Substitutions in a minibinder against dTDP-4-dehydrorhamnose 3,5-epimerase

Target, the epimerase from Mycobacteriales: MGYAARFYPQEWDNGELYAAEPYSGIDWPLTDDEAAVAIGDWTDTGDLSFLRKHPGAPAAVKEWPGPFCIRIIAPDGLEVPYLV

Starting binder, 79 residues: SPEKERRRRIREVAKRYARLVNKLLKEAVKEGKISTKVSLELFVAALNLLQDVQDTSRSVEEAERLAREVYESVVRKVQ

Here is the predicted structure of the unmutated complex.
């Protein structure tokens, strides 16, 4: 098992963000090199949106028109900490 | 409130040390001291420890001390 990206779609409603389906997120695999870049960029900038353009990203991720967040999933199945 | 400000400062300590660890590991890979795979494993481990520092520290001073210990442990591992 390797690293993965997990995309959580969201939507605005009355000035607040809410989760949108699928609530469990949409995953696709990353290589170790891709994960290292993503986690490093995330730590420095807080921005993982470039992962939407990753070749492995499903169409639902690439075409999502609204707000979202992305997390990185470690091989043990746990999310890599987002320190905010 | 003073409590809210203390929590914010503690989070900033954890973030600052995460960036320092990131820089340290990028340099170690560039210098050929460790592989990308090892760097990634060390970084994820450090991030988990810094999350613990962020979540459990009772003061900015304690957070600083503990986060520095995380950083120094990585320094030793990449030497």
């Amino acid at each position: 098992m390797g690293y993965a990206a997990r995309f959580y779609p969201q939507e605005w409603d009355n000035g607040e963000l809410y989760a949108a389906e699928p609530y469990s997120g949409i995953d696709w695999p990353l290589t170790d090199d891709e994960a290292a870049v993503a986690i490093g960029d995330w730590t420095d900038t807080g921005d993982l949106s470039f992962l939407r353009k990753h070749p492995g990203a499903p169409a639902a991720v690439k075409e999502w028109p609204g707000p979202f967040c992305i997390r990185i999933i470690a091989p043990d199945g746990l999310e890599v900490p987002y320190l905010v | 409130s003073p409590e809210k400000e203390r929590r914010r400062r503690i989070r900033e300590v954890a973030k600052r040390y995460a960036r320092l660890v990131n820089k340290l590991l990028k340099e170690a890979v560039k210098e050929g001291k460790i592989s990308t795979k090892v760097s990634l494993e060390l970084f994820v481990a450090a991030l988990n420890l810094l999350q613990d520092v962020q979540d459990t520290s009772r003061s900015v001073e304690e957070a600083e001390r503990l986060a520095r210990e995380v950083y120094e442990s990585v320094v030793r591992k990449v030497q």

The site combined a helical stretch of the target, from Asp32 to Asp44, with loop residues including Tyr3, Val80, Pro81 and Leu83. The binder's first helix made mostly polar contacts there, while its second did most of the packing. All structures and outcomes here were predicted computationally, and none was checked by experiment.

The first mutant combined T36K and N48L in the second helix, where Thr36 had touched target Asp33 and Asn48 target Pro81. With both in place, the binder was predicted to underperform the starting design, which remained the baseline. Leu48 still met Pro81, but Lys36 found no lasting partner, and binder Gln51 left target Leu83. Either substitution could have been responsible.

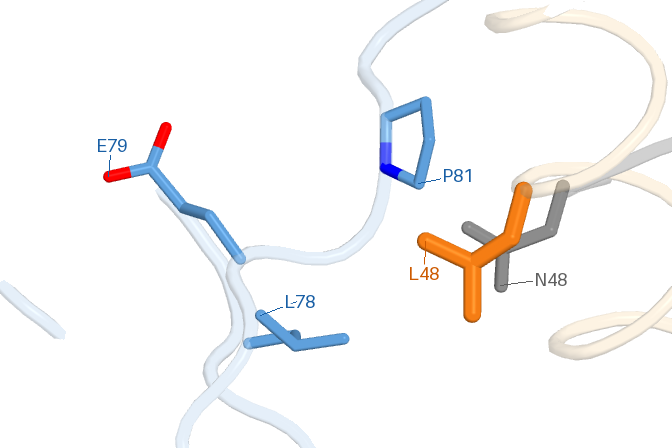
N48L beside target Leu78, Glu79 and Pro81, with the old side chain gray, the new one orange and target residues blue. Here and below, any dashes link polar atoms that lie close in one sampled model; a bond that most other predictions lack is treated as absent in the text.

F43H replaced a second-helix phenylalanine that lay against target Ile39 and Thr43. Introduced into the binder, it improved the predicted affinity and became the baseline. His43 stayed on Ile39 and hydrogen-bonded to Thr43, while binder Asn22 settled against target Gly40 and Thr43. A polar ring probably suited this spot, where a hydrocarbon side chain adjoined a hydroxyl.

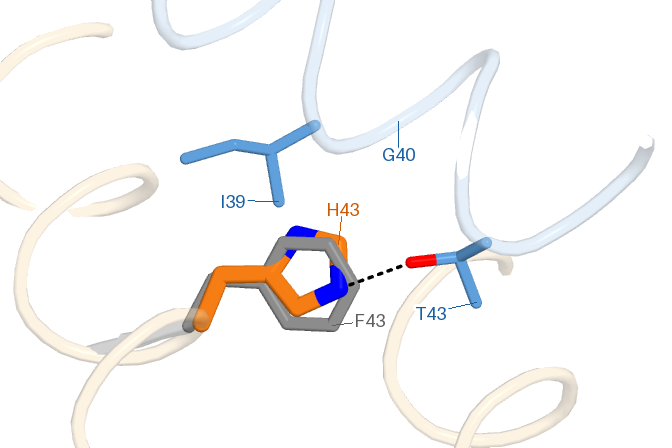
F43H beside target Ile39, Gly40 and Thr43.

Next came R16E, at a first-helix arginine with no persistent target contact. It tended to leave modelled binding alone and was not kept. Glu16 was equally unengaged, which probably explained why reversing the charge mattered so little.

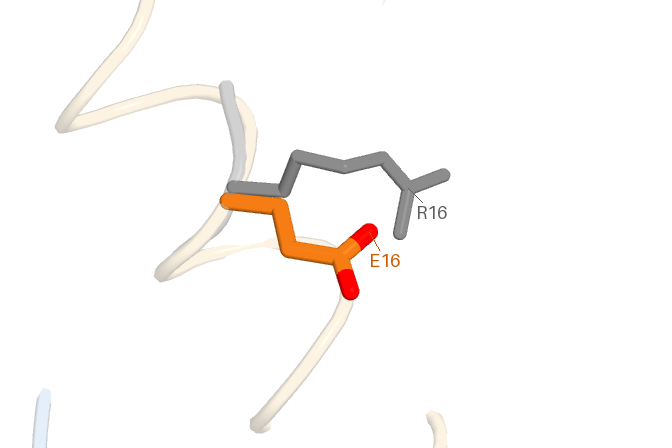
R16E, with no target residue near enough to draw.

R19N and N22K changed the first helix. Arg19 had grazed target Thr43 and Asp44, and Asn22 had hydrogen-bonded to Asp44 and the backbone of target Gly40. Judged against the baseline, this mutant's predicted hold was looser, and it was dropped. Asn19 remained peripheral. Lys22 formed a salt bridge with Asp44 but lost the backbone bond, and binder Lys26 lost its own bridge to Asp44. The new lysine may simply have displaced an existing partner.

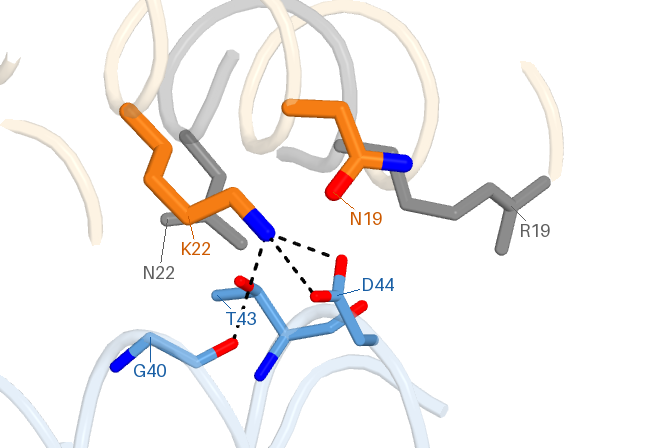
R19N and N22K beside target Gly40, Thr43 and Asp44.

H43L removed the histidine that touched target Ile39 and bonded to Thr43. Afterwards, the modelled binder held on more loosely than the baseline, so histidine stayed. Leu43 still reached Ile39 but could not supply the hydrogen bond, suggesting that packing alone served less well here.

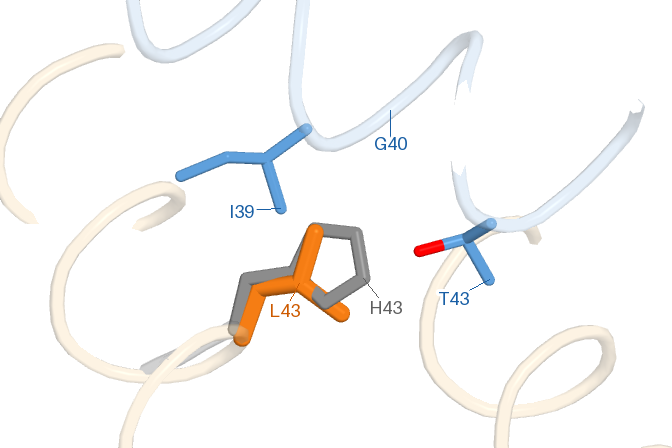
H43L beside target Ile39, Gly40 and Thr43.

L40R replaced a second-helix leucine nestled among target Tyr3, Asp32, Ala35 and Ala36. Predicted binding went down sharply, and the mutant was discarded. Arg40 formed a salt bridge with Asp32, but binder Lys37 lost its bridge there and binder Thr36 left target Asp33. A long, charged side chain probably fitted this confined patch poorly.

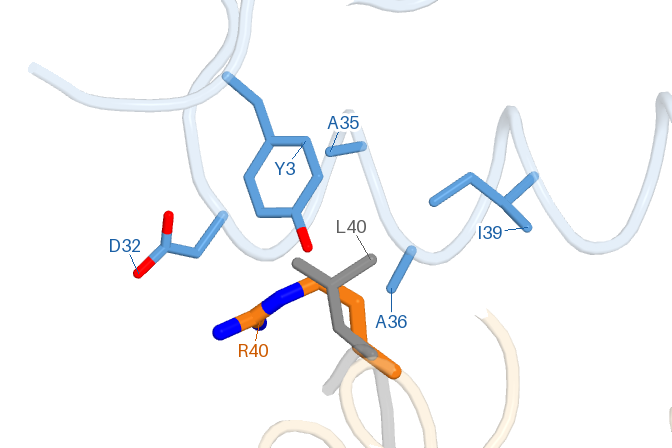
L40R among target Tyr3, Asp32, Ala35, Ala36 and Ile39.

N48H and Q54I lay farther along the second helix, where Asn48 touched target Pro81 and Gln54 skimmed target Leu83. With both in place, the binder was predicted to outbind the baseline, and replaced it. His48 stayed on Pro81, Ile54 packed against Leu83, and binder Arg11 reached target Val84. The added hydrophobic contact plausibly helped, though neither substitution was tested alone.

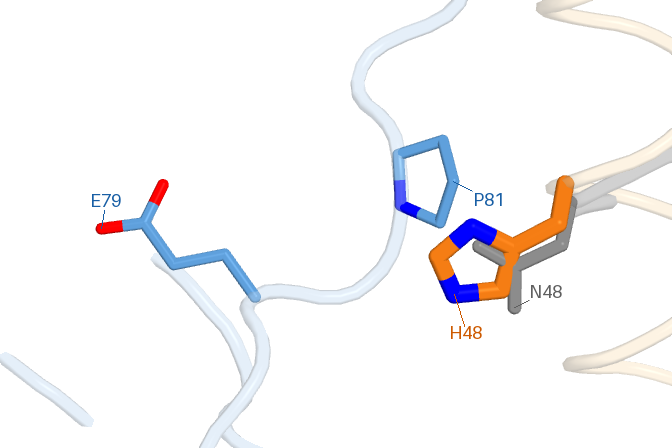
N48H beside target Glu79 and Pro81.

N22S and L40F altered the asparagine bonded to target Gly40 and Asp44 and the leucine beside target Tyr3. Together they gave a severely compromised computed affinity and were dropped. Ser22 bonded to Asp44 but no longer to Gly40, while Phe40 traded target Asp32 for Ile39. Serine's shorter reach, the ring's bulk or both could have been the cause.

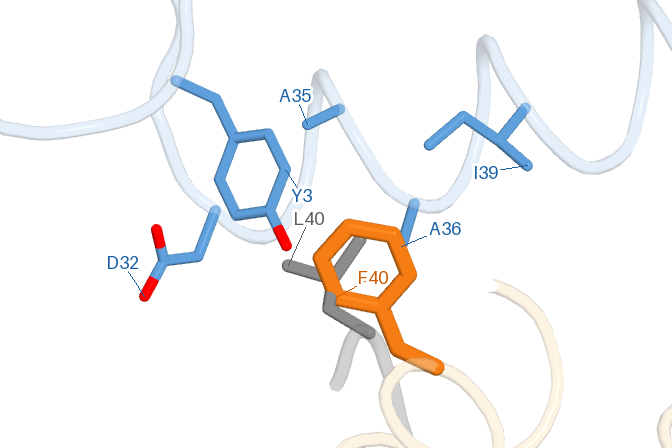
L40F among target Tyr3, Asp32, Ala35, Ala36 and Ile39.

Then came H43I and V44F, where His43 had bonded to target Thr43 and Val44 had touched target Tyr3. The pair tended to leave predicted binding unchanged and was not adopted. Phe44 spread across target Tyr3, Ile39, Ile72, Ala74, Glu79 and Val80, but the hydrogen bonds from binder positions 43 and 22 disappeared. Broader packing may have offset the polar losses.

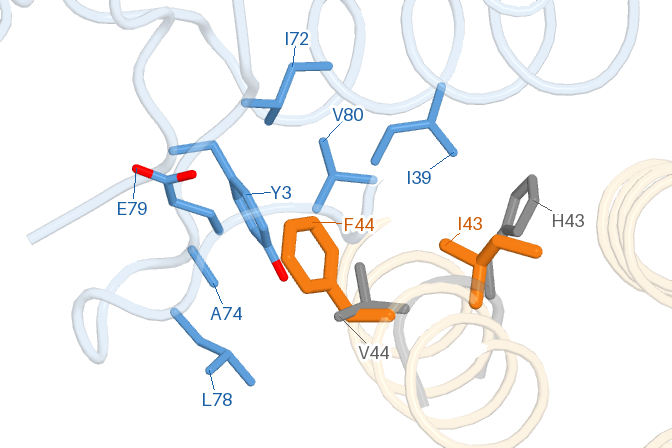
H43I and V44F with target residues including Tyr3, Ile39, Ile72 and Val80.

R16E was tried again on the current baseline, where Arg16 still lacked a steady target partner. The mutant's predicted hold was neither firmer nor looser, and arginine stayed. Glu16 again made no lasting contact.

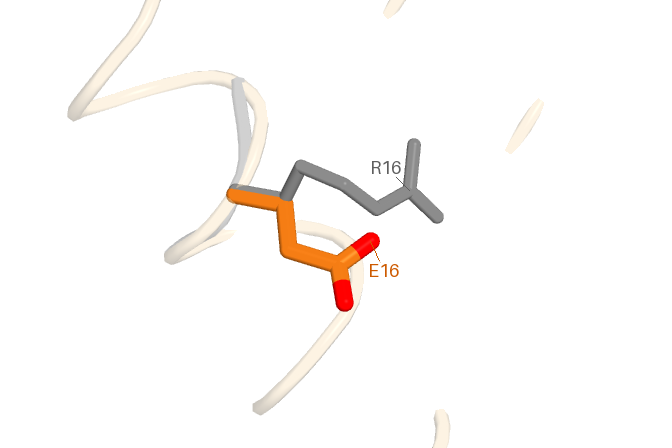
R16E, with no target residue within drawing range.

A18Y replaced a first-helix alanine that lightly brushed target Thr43 and Leu83. After this substitution, the modelled binder held on far more loosely, so alanine was retained. Tyr18 packed against both residues, but binder Asn22 lost its bond to target Gly40. The large ring may have wedged the helix out of position.

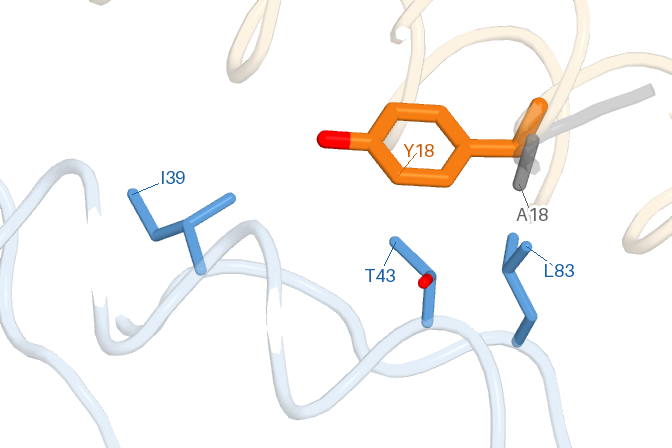
A18Y beside target Ile39, Thr43 and Leu83.

K37I changed a second-helix lysine that by now only grazed target Asp32. Predicted binding stayed put, as did the baseline. Ile37 was similarly marginal, suggesting that the charge contributed little in this background.

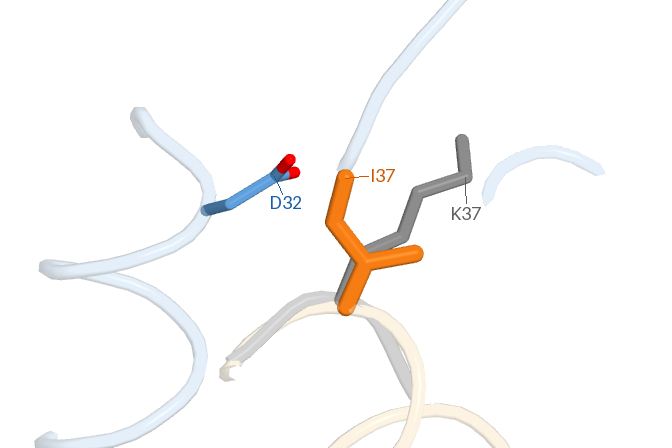
K37I beside target Asp32.

T36N and H43N replaced the threonine then resting on target Asp32 and the histidine bonded to target Thr43. With both in place, the binder was expected to underperform the baseline and was set aside. Asn36 only skimmed target Asp33, and Asn43 target Ile39. Polarity without the ring's reach may have been insufficient, although T36N could also have contributed.

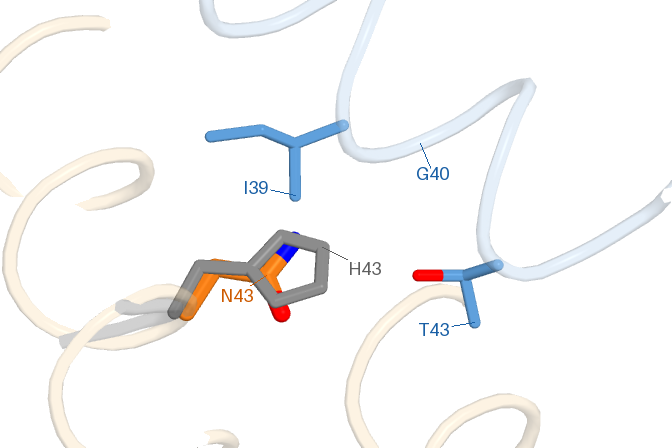
H43N beside target Ile39, Gly40 and Thr43.

S35T, in a binder loop, and A45E, in the second helix, changed residues with no steady hold on the target. They conserved the computed affinity and were not carried forward. Neither new side chain engaged the target, the likely reason for the neutral result.

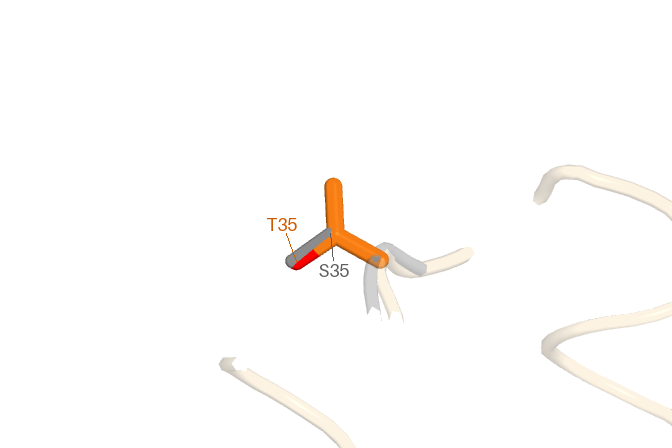
S35T, with no target residue close enough to show.

L40A and V53I followed. Leu40 had touched target Tyr3, Asp32, Ala35 and Ala36, whereas Val53, on the same helix, had no stable target contact. The pair tended to improve predicted binding and became the baseline. Ala40 kept only Tyr3 and Ile53 stayed off the interface, but binder Thr36 now met target Asp33 and Ala36, and binder Lys37 met Asp32. The smaller residue perhaps let the helix seat closer, though an indirect effect of Ile53 remained possible.

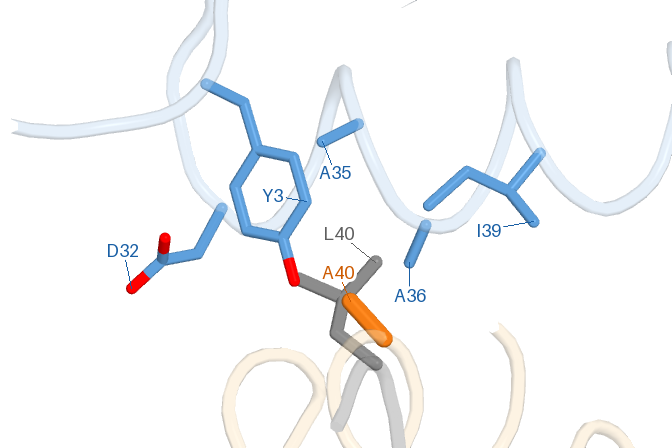
L40A among target Tyr3, Asp32, Ala35, Ala36 and Ile39.

A40I and L47Y replaced the alanine on target Tyr3 and a second-helix leucine on target Pro81 and Leu83. Against the baseline, the predicted hold was much looser, and both were rejected. Ile40 added target Asp32 and Ala36, while Tyr47 reached target Trp42 and hydrogen-bonded to Thr43. Binder Thr36, however, lost target Asp33 and Ala36, suggesting that the extra bulk unseated that end of the helix.

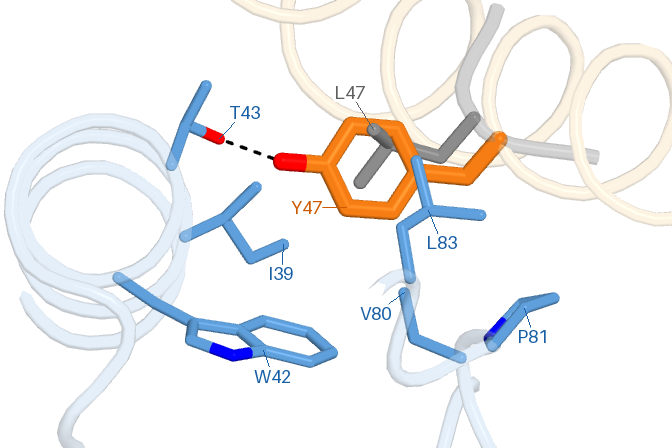
L47Y among target Ile39, Trp42, Thr43, Val80, Pro81 and Leu83.

A14L and L47Q changed a first-helix alanine that grazed target Leu83 and the leucine on target Pro81 and Leu83. Afterwards, the modelled binder held on more loosely, and the baseline stood. Leu14 remained marginal, while Gln47 kept the loop contacts and bonded to target Thr43. Burying an amide among nonpolar residues may have cost more than that bond returned, though its effect was not isolated.

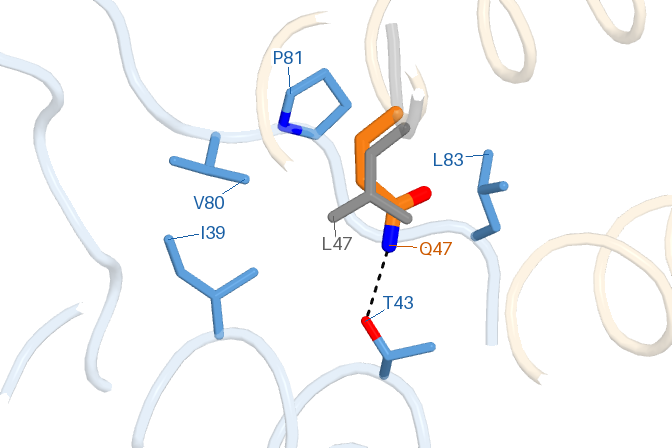
L47Q among target Ile39, Thr43, Val80, Pro81 and Leu83.

The best design carried L40A, F43H, N48H, V53I and Q54I, and was predicted to bind far better than the start: SPEKERRRRIREVAKRYARLVNKLLKEAVKEGKISTKVSAELHVAALHLLQDIIDTSRSVEEAERLAREVYESVVRKVQ

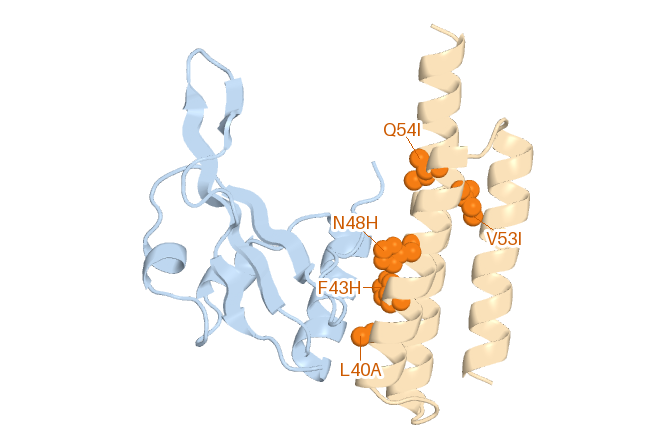
The final complex, with the target pale blue, the binder pale orange and side chains differing from the start as orange spheres.

Along the target's helical stretch, the predictions favored well-placed hydrogen bonds. Binder His43, the only improvement traced to a single substitution, combined packing on target Ile39 with a bond to Thr43. Binder Asn22 bonded to target Gly40 and Asp44, binder Lys26 paired with that aspartate, and binder Thr36 bonded to target Asp33. Beside target Tyr3, the best design had a small alanine at binder position 40.

Along the target loop from Val80 to Val84, the predictions favored largely nonpolar packing from binder Val44, Leu47, Leu50 and Ile54, supported by His48, Gln51 and Arg11. They disfavored mutants with bulky residues at binder positions 18 or 40, polar ones at 47, or replacements for Asn22 or Thr36, although much of that evidence came from paired substitutions. Changes at binder positions 16, 35, 37 and 45 made little difference. New contacts often failed to improve predicted binding when they came at the expense of existing hydrogen bonds.